Side-chain changes in an antibody Fv modelled against TraB

The target was the conjugal transfer protein TraB from Actinomycetes.

Target sequence: MSSDLVPRPAAAAPAPADGDNRYKAVQNKLRRLGTAMDDATLELESLRRSMQANATRTENVARDIENAGLDGTFVEVTNLVSVALGGAAVQVRRLYDAAQETADLTHETTSTHSQLYGALDDIRSGRREKTPRPGFFNR

Starting antibody Fv, numbered sequentially along each chain: VH: QVQLVQSGAEVKKPGASVKVSCKASGYSFISHYMHWVRQAPGQGLEWMGRIFPHDGDTKYAPRLQDRVTMTRDTSTSTVYMELSSLRSEDTAVYYCARLQSGPRAYWGQGTTVTVSS VL: DVVMTQSPLSLPVTLGQPASISCKSSQSLLYYEYTNYLNWFQQRPGQSPRRLIYWADERASGVPDRFSGSGSGTDFTLKISRVEAEDVGVYYCMQDLQDRLTFGQGTRLEIK

A model of the two together, with the target as the first chain:
């Protein structure tokens, strides 16, 4: 109760000028998306490896059961589990491929946006040090 | 832009080792597989192996497994391929490449390794 | 390992005519009825390879639509509808179904 009465500090410095915010805001959003897709790629690859490893371990168990001369029903069921784990690994690989493509597109979009609009942002930033003359922007 | 920049050409004697570097830029280095592919003069492409830079996990072509080692340095975004016990048959151009399925593939410029007496 | 076999290994073609390259794999590249993990690469003289086709029939970024891929399972084809002078080079199929990648032997396309 008493801690709820303490005002939070002002959250942020005053917002930057509109033009700076739009270019930089787009750049920041593109970087965040790219990072999120790169992170998703890592998580999906870890999961894919785990599923593939378990499929392989299950295959090895099925082979050991067969080599031990145990009932073929155990071999069949164990192989079905291995195939199911392999199938899951394939589906995760497809998600990995999609996340990787999204990351590549995001990084290319970030670069293209910087190439097209970065020079304009530099010009506007330099001009903030000078009072614009009348008519400068009438081109 | 994704760039893969490899170290310079090398001349080696049989029995020596060679270590080729590949510096990556323009993407998240740790989250994408890096492959090594070589091409002997007048010959086709031969896959050598790959590394996942996040954890350093490797897989090698069975024919090279005893002689090839791939490592990475995440602080410099660089992958290394070392081939030991060199033979004249190892004379080739060595490429690093980002080859995961999809609309884009990226290759380094290639590093010529010549193995001769 | 999956063995990739290309034919022909040498392909002389007249400018403006179609070209066709076959690639056969020793095991199916169609994974769970959805995706064929088959790629085509082009290597022009003196250059690094570039991807033309992925997933058997999808064109890579920036690849002209005169290039097309087809096939499924173990039999795949790269077609060039009208060969241009810039198409001279060596063409490789590659499987990436498995963690260990394998390439075909290459098909050298030449203008006759």
């Amino acid at each position: 109760m008493s801690s709820d009465l303490v005002p939070r500090p002002a959250a942020a410095a005053p917002a930057p000028a509109d033009g700076d915010n739009r270019y930089k805001a787009v750049q920041n959003k593109l970087r965040r998306l790219g990072t999120a897709m790169d992170d998703a790629t890592l998580e999906l690859e870890s999961l894919r490896r785990s599923m593939q490893a378990n499929a392989t371990r299950t295959e090895n168990v099925a082979r050991d059961i067969e080599n031990a001369g145990l009932d073929g029903t155990f071999v069949e069921v164990t192989n079905l589990v291995s195939v199911a784990l392999g199938g899951a690994a394939v589906q995760v690989r497809r998600l990995y491929d999609a996340a990787q493509e999204t990351a590549d597109l995001t990084h290319e979009t970030t670069s293209t946006h910087s190439q097209l609009y970065g020079a304009l942002d530099d010009i506007r930033s330099g001009r903030r040090e000078k009072t614009p003359r009348p008519g400068f922007f009438n081109r | 832009q994704v760039q893969l920049v490899q170290s310079g050409a090398e001349v080696k004697k049989p029995g020596a080792s060679v270590k080729v570097s590949c510096k990556a830029s323009g993407y998240s280095f740790i989250s994408h597989y890096m492959h090594w592919v070589r091409q002997a003069p007048g010959q086709g492409l031969e896959w050598m192996g790959r590394i996942f830079p996040h954890d350093g996990d490797t897989k090698y072509a069975p024919r090279l497994q005893d002689r090839v080692t791939m490592t990475r340095d995440t602080s410099t975004s660089t992958v290394y391929m070392e081939l030991s016990s060199l033979r004249s048959e190892d004379t080739a151009v060595y490429y690093c490449a980002r080859l995961q399925s999809g609309p884009r593939a990226y290759w380094g410029q290639g590093t010529t390794v010549t193995v001769s007496s | 390992d999956v063995v990739m076999t290309q034919s022909p290994l040498s392909l002389p073609v007249t400018l403006g005519q179609p070209a066709s390259i076959s690639c056969k794999s020793s095991q199916s590249l169609l994974y769970y009825e959805y995706t064929n993990y088959l790629n085509w690469f082009q290597q022009r003289p003196g250059q690094s390879p570039r991807r033309l086709i992925y997933w058997a029939d999808e064109r890579a970024s920036g690849v002209p639509d005169r290039f097309s891929g087809s096939g499924s399972g173990t039999d795949f084809t790269l077609k060039i509808s009208r060969v241009e002078a810039e198409d001279v080079g060596v063409y490789y199929c590659m499987q990436d179904l498995q963690d260990r990648l394998t390439f075909g032997q290459g098909t050298r396309l030449e203008i006759k």

All structures and binding effects described here were inferred by computation, and none was measured.

The first variant, heavy-chain S31E+H54G, was predicted to weaken binding greatly. In the starting design, Ser31 in CDR-H1 and His54 in CDR-H2 both lay against target Leu42, whereas the variant could not be placed reliably on the target. A charge beside a hydrophobic leucine and the loss of the histidine ring could each have been costly, but their effects were not separated. The starting design was retained.

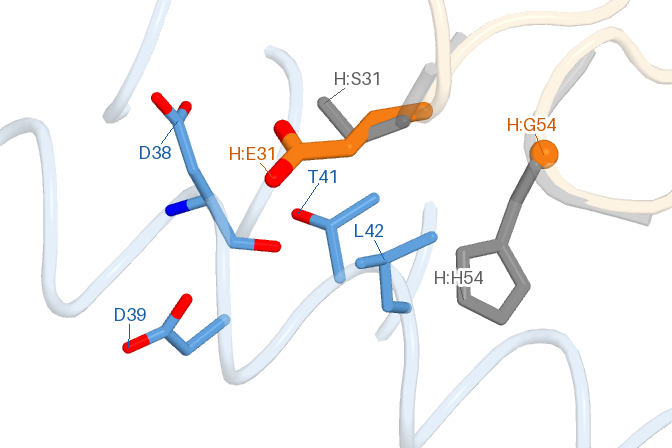
Heavy-chain S31E+H54G with target Asp38, Asp39, Thr41 and Leu42, showing old side chains in gray, new ones in orange and target residues in blue. Dashes in these pictures mark polar contacts in a single prediction; the text counts only contacts that most of the models share.

Heavy-chain H32Y + light-chain Y31H was predicted to be neutral. In CDR-H1, Tyr32 kept the histidine's contact with target Gln100, reached target Thr41 and formed a hydrogen bond to target Asp38. In CDR-L1, His31 touched target Val90 as the tyrosine had. Heavy-chain Ser31 gained a hydrogen bond to the backbone of target Asp38, while heavy-chain Tyr33 lost its bond to target Arg49. These gains and losses may have offset one another, and neither change was kept.

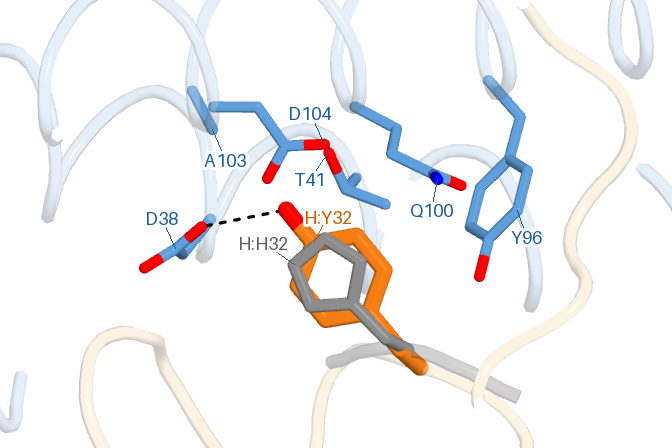
Heavy-chain H32Y with target Asp38, Thr41, Tyr96, Gln100, Ala103 and Asp104.

With light-chain Y31D, predicted affinity was higher, and this variant became the best design so far. The aspartate still rested on target Val90, and heavy-chain Ser31 ceased to pack against target Leu42. These contacts did not explain the gain, although the results with histidine and aspartate suggested that a large aromatic ring was unnecessary at this CDR-L1 position.

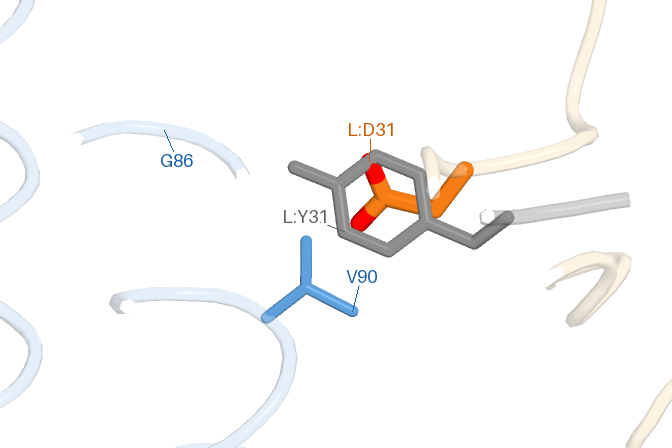
Light-chain Y31D with target Gly86 and Val90.

Heavy-chain S28T left computed binding essentially unchanged. This CDR-H1 serine already touched target Asp38, and threonine preserved the contact while adding a hydrogen bond to the same residue. Heavy-chain Ser31 also returned to target Leu42. Either small hydroxyl side chain appeared to suit the position, and serine was retained.

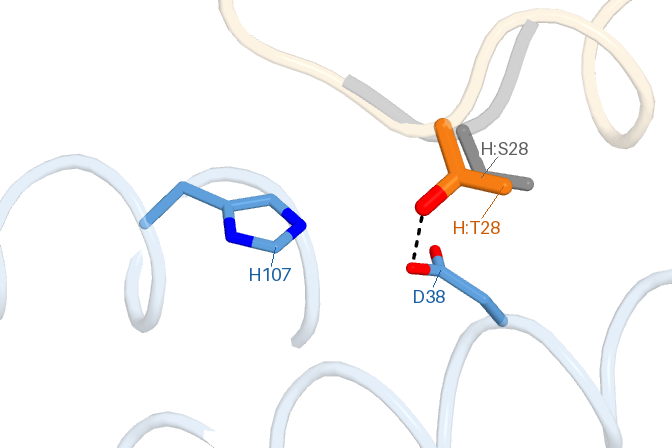
Heavy-chain S28T with target Asp38 and His107.

Predicted affinity stayed about the same with heavy-chain R104K. In CDR-H3, Arg104 formed salt bridges with target Glu101 and Glu108 and lay against target Asp104, whereas lysine kept only the bridge to Glu108. A positive charge facing this acidic patch may therefore have mattered more than the broader reach of the guanidinium group. The change was not carried forward.

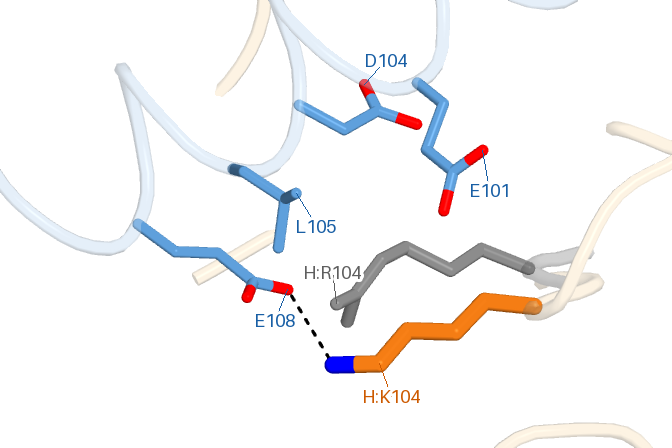
Heavy-chain R104K with target Glu101, Asp104, Leu105 and Glu108.

Heavy-chain S31T + light-chain D96N was predicted to boost binding. Heavy-chain Ser31 had made a backbone hydrogen bond to target Tyr96. Threonine kept it, added another to target Gln100 and settled against target Asp38, Thr41 and Leu42, plausibly because its extra methyl group filled space along the helix. Nearby, heavy-chain Ser28 exchanged its packing against target Asp38 for a hydrogen bond. In CDR-L3, Asn96 gave up the aspartate's salt bridge to target Arg93 but preserved the backbone hydrogen bond to it. Neither change was tested alone, and both entered the best design so far.

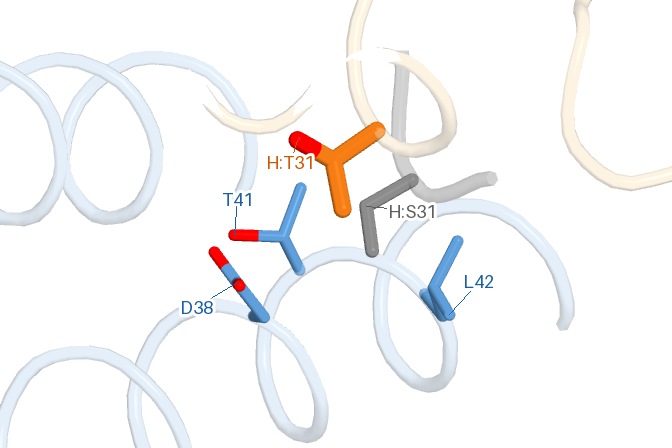
Heavy-chain S31T with target Asp38, Thr41 and Leu42.

With heavy-chain H32Y+F52D, computed binding went down sharply, and the pair was discarded. His32 had touched target Gln100, while Phe52 in CDR-H2 had lain across target Leu42, Glu45 and Arg49. No dependable model of the new complex emerged. Because H32Y had been tolerated in an earlier pairing, F52D was the likelier cause, replacing a hydrophobic ring with a negative charge near target Glu45.

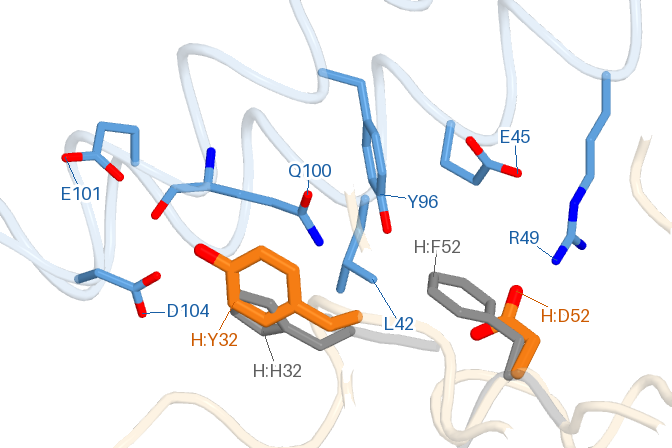
Heavy-chain H32Y+F52D laid onto the earlier design's pose, with target Leu42, Glu45, Arg49, Tyr96, Gln100, Glu101 and Asp104.

Heavy-chain F52N+D55A was predicted to diminish binding severely and was not kept. These CDR-H2 changes removed both the phenylalanine ring and the carboxylate through which Asp55 paired with target Arg49, and the variant's binding geometry was left uncertain. Asparagine introduced no charge, so lost packing, the lost salt bridge or both offered a reasonable explanation.

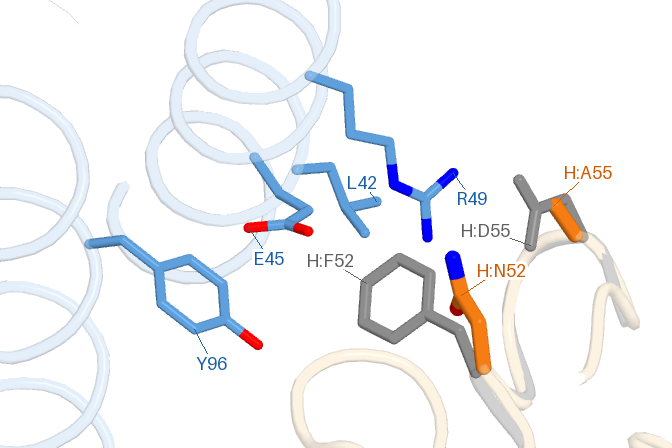
Heavy-chain F52N+D55A laid onto the earlier design's pose, with target Leu42, Glu45, Arg49 and Tyr96.

Heavy-chain Y27Q + light-chain Q98G was predicted to strengthen binding and became the best design so far. In CDR-H1, Tyr27 had only grazed target Asp104 and His107, whereas the more flexible glutamine packed against His107. In CDR-L3, Gln98 had made no lasting contact, and glycine merely brushed target Arg93. Their neighbours gained more: heavy-chain Ser28 and His32 formed hydrogen bonds to target His107 and Asp104, respectively, and light-chain Asp99 formed a salt bridge with target Arg48. The changes may have let both loops settle more favorably, though their separate contributions were unknown.

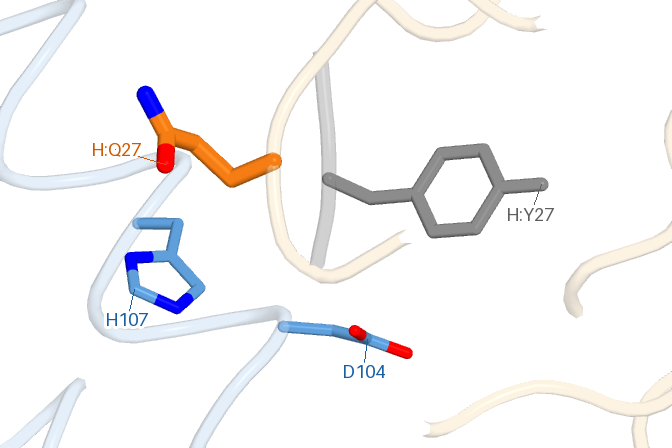
Heavy-chain Y27Q with target Asp104 and His107.

For heavy-chain T31K + light-chain Y37Q, predicted affinity was lower. Lys31 kept the threonine's contacts and added salt bridges to target Asp38 and Asp104, along with a hydrogen bond to the backbone of target Gln100. In CDR-L1, however, Gln37 scarcely reached target Arg93, against which the tyrosine had rested. Losing an aromatic surface beside the arginine may have outweighed the new ion pairs, although a cost from confining lysine at the interface could not be excluded. Both changes were dropped.

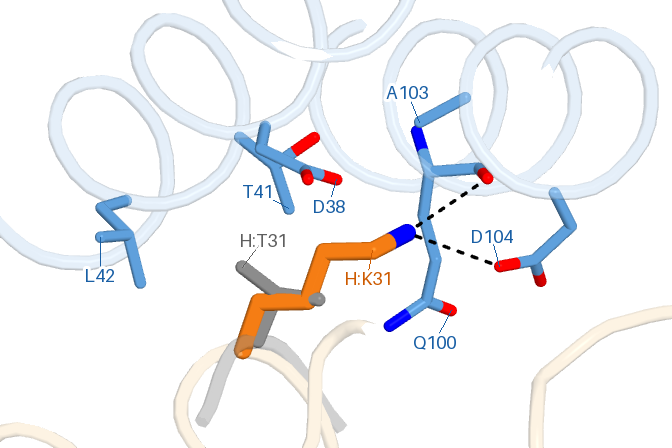
Heavy-chain T31K with target Asp38, Thr41, Leu42, Gln100, Ala103 and Asp104.

Heavy-chain D55Y+D57Q was predicted to be strongly deleterious and was set aside. Both CDR-H2 aspartates had faced target Arg49, Asp55 through a salt bridge and Asp57 through packing, and the variant had no convincing placement on the target. The arginine probably favored an acidic partner, and the bulk of tyrosine may have added to the difficulty.

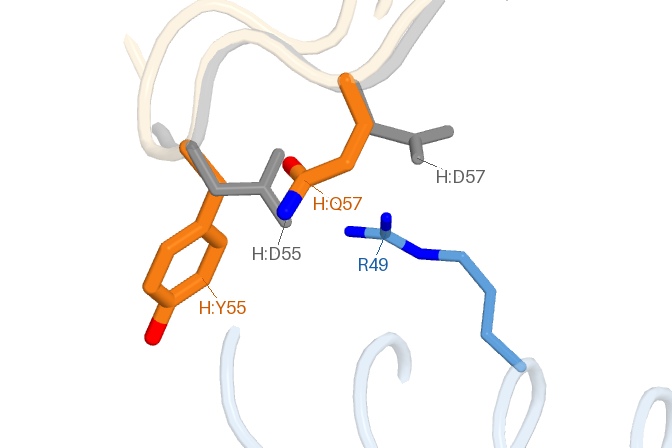
Heavy-chain D55Y+D57Q laid onto the earlier design's pose, with target Arg49.

With heavy-chain F52E alone, computed binding went down steeply, so phenylalanine was retained. The ring had packed against target Leu42 and Glu45. Glutamate gained a salt bridge to target Arg49 but brought its negative charge close to Glu45. Heavy-chain Tyr33 also lost its packing on that glutamate, and heavy-chain Gln27 and Ser28 lost their contacts with target His107, although light-chain Tyr34 reached target Val90. Together with the aspartate and asparagine variants, this suggested that the position needed hydrophobic packing, with repulsion a further penalty for acidic side chains.

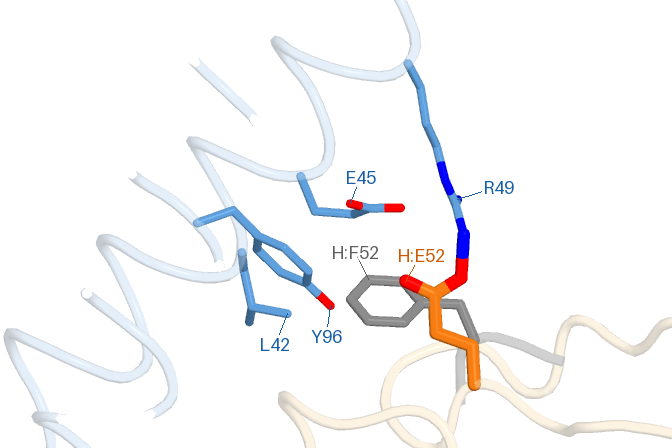
Heavy-chain F52E with target Leu42, Glu45, Arg49 and Tyr96.

Heavy-chain Q27Y + light-chain Y37F was predicted to weaken binding and was not adopted. The restored Tyr27 again only skimmed target Asp104 and His107, while Phe37 kept the contact with target Arg93 and added target Val90. Heavy-chain Ser28 and Gln100 lost hydrogen bonds to target His107 and Asp104, respectively. Light-chain Trp55 replaced light-chain Tyr34 against target Arg94, and heavy-chain Pro103 met target Glu101. The result was consistent with a preference for glutamine at heavy-chain position 27, but removal of the light-chain hydroxyl could also have contributed.

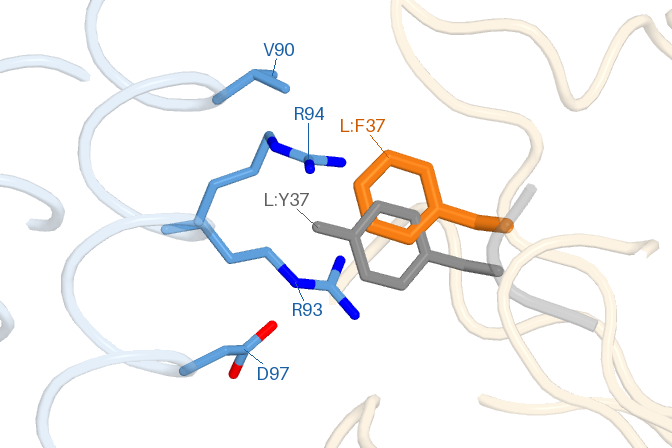
Light-chain Y37F with target Val90, Arg93, Arg94 and Asp97.

Heavy-chain D57G+R104G lowered predicted affinity, and neither change was kept. Asp57 had lain against target Arg49, and Arg104 had bridged target Glu101 and Glu108, but neither glycine stayed in contact with the target. Heavy-chain Arg50 came close to the like charge of target Arg48, and heavy-chain Gln100 lost its hydrogen bond to target Asp104. New contacts from heavy-chain Ser101 to target Arg93 and from heavy-chain Pro103 to target Glu101 apparently did not compensate. Poorer charge complementarity and looser loops were both plausible causes.

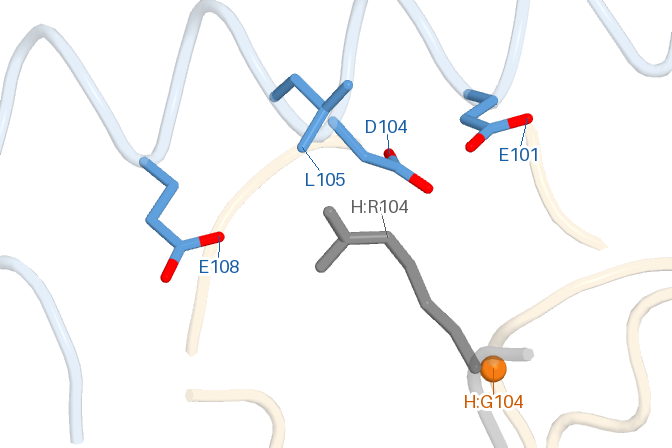
Heavy-chain R104G with target Glu101, Asp104, Leu105 and Glu108.

The best design overall carried heavy-chain Y27Q+S31T and light-chain Y31D+D96N+Q98G. Its predicted affinity was much higher than that of the starting design, and its interface was modelled with moderate confidence.

Final design: VH: QVQLVQSGAEVKKPGASVKVSCKASGQSFITHYMHWVRQAPGQGLEWMGRIFPHDGDTKYAPRLQDRVTMTRDTSTSTVYMELSSLRSEDTAVYYCARLQSGPRAYWGQGTTVTVSS VL: DVVMTQSPLSLPVTLGQPASISCKSSQSLLDYEYTNYLNWFQQRPGQSPRRLIYWADERASGVPDRFSGSGSGTDFTLKISRVEAEDVGVYYCMQNLGDRLTFGQGTRLEIK

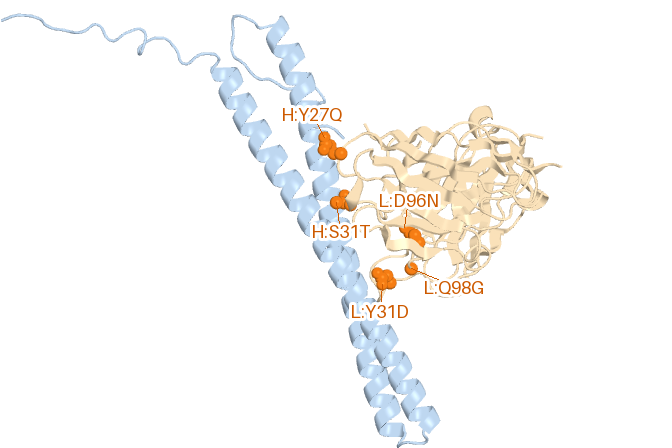
The whole final complex, with the target in pale blue, the binder in pale orange and side chains that differ from the start as orange spheres.

Taken together, the predictions favored a binder that combined hydrophobic packing with complementary charges along the TraB helices. The clearest preference was for the aromatic heavy-chain Phe52 against target Leu42 and Glu45. Paired changes also supported acidic side chains at heavy-chain positions 55 and 57 beside target Arg49. At heavy-chain position 104, either arginine or lysine suited the acidic patch around target Glu108. In CDR-H1, the favored combination was glutamine at 27 against target His107, serine or threonine at 28, and a compact threonine at 31 against target Asp38, Thr41 and Leu42.

On the light chain, the predictions favored aspartate over tyrosine at 31 beside target Val90 and, less certainly, tyrosine at 37 against target Arg93. Light-chain Asn96 and Gly98 belonged to a favored CDR-L3 that held target Arg93 through backbone hydrogen bonds and target Arg48 through light-chain Asp99. The predictions argued against polar or acidic replacements for heavy-chain Phe52, against stripping the charged partners from target Arg49 and Glu108, and against combining glutamate at heavy-chain 31 with glycine at 54. Added hydrogen bonds or salt bridges did not reliably raise predicted affinity, particularly when aromatic packing was lost at the same time.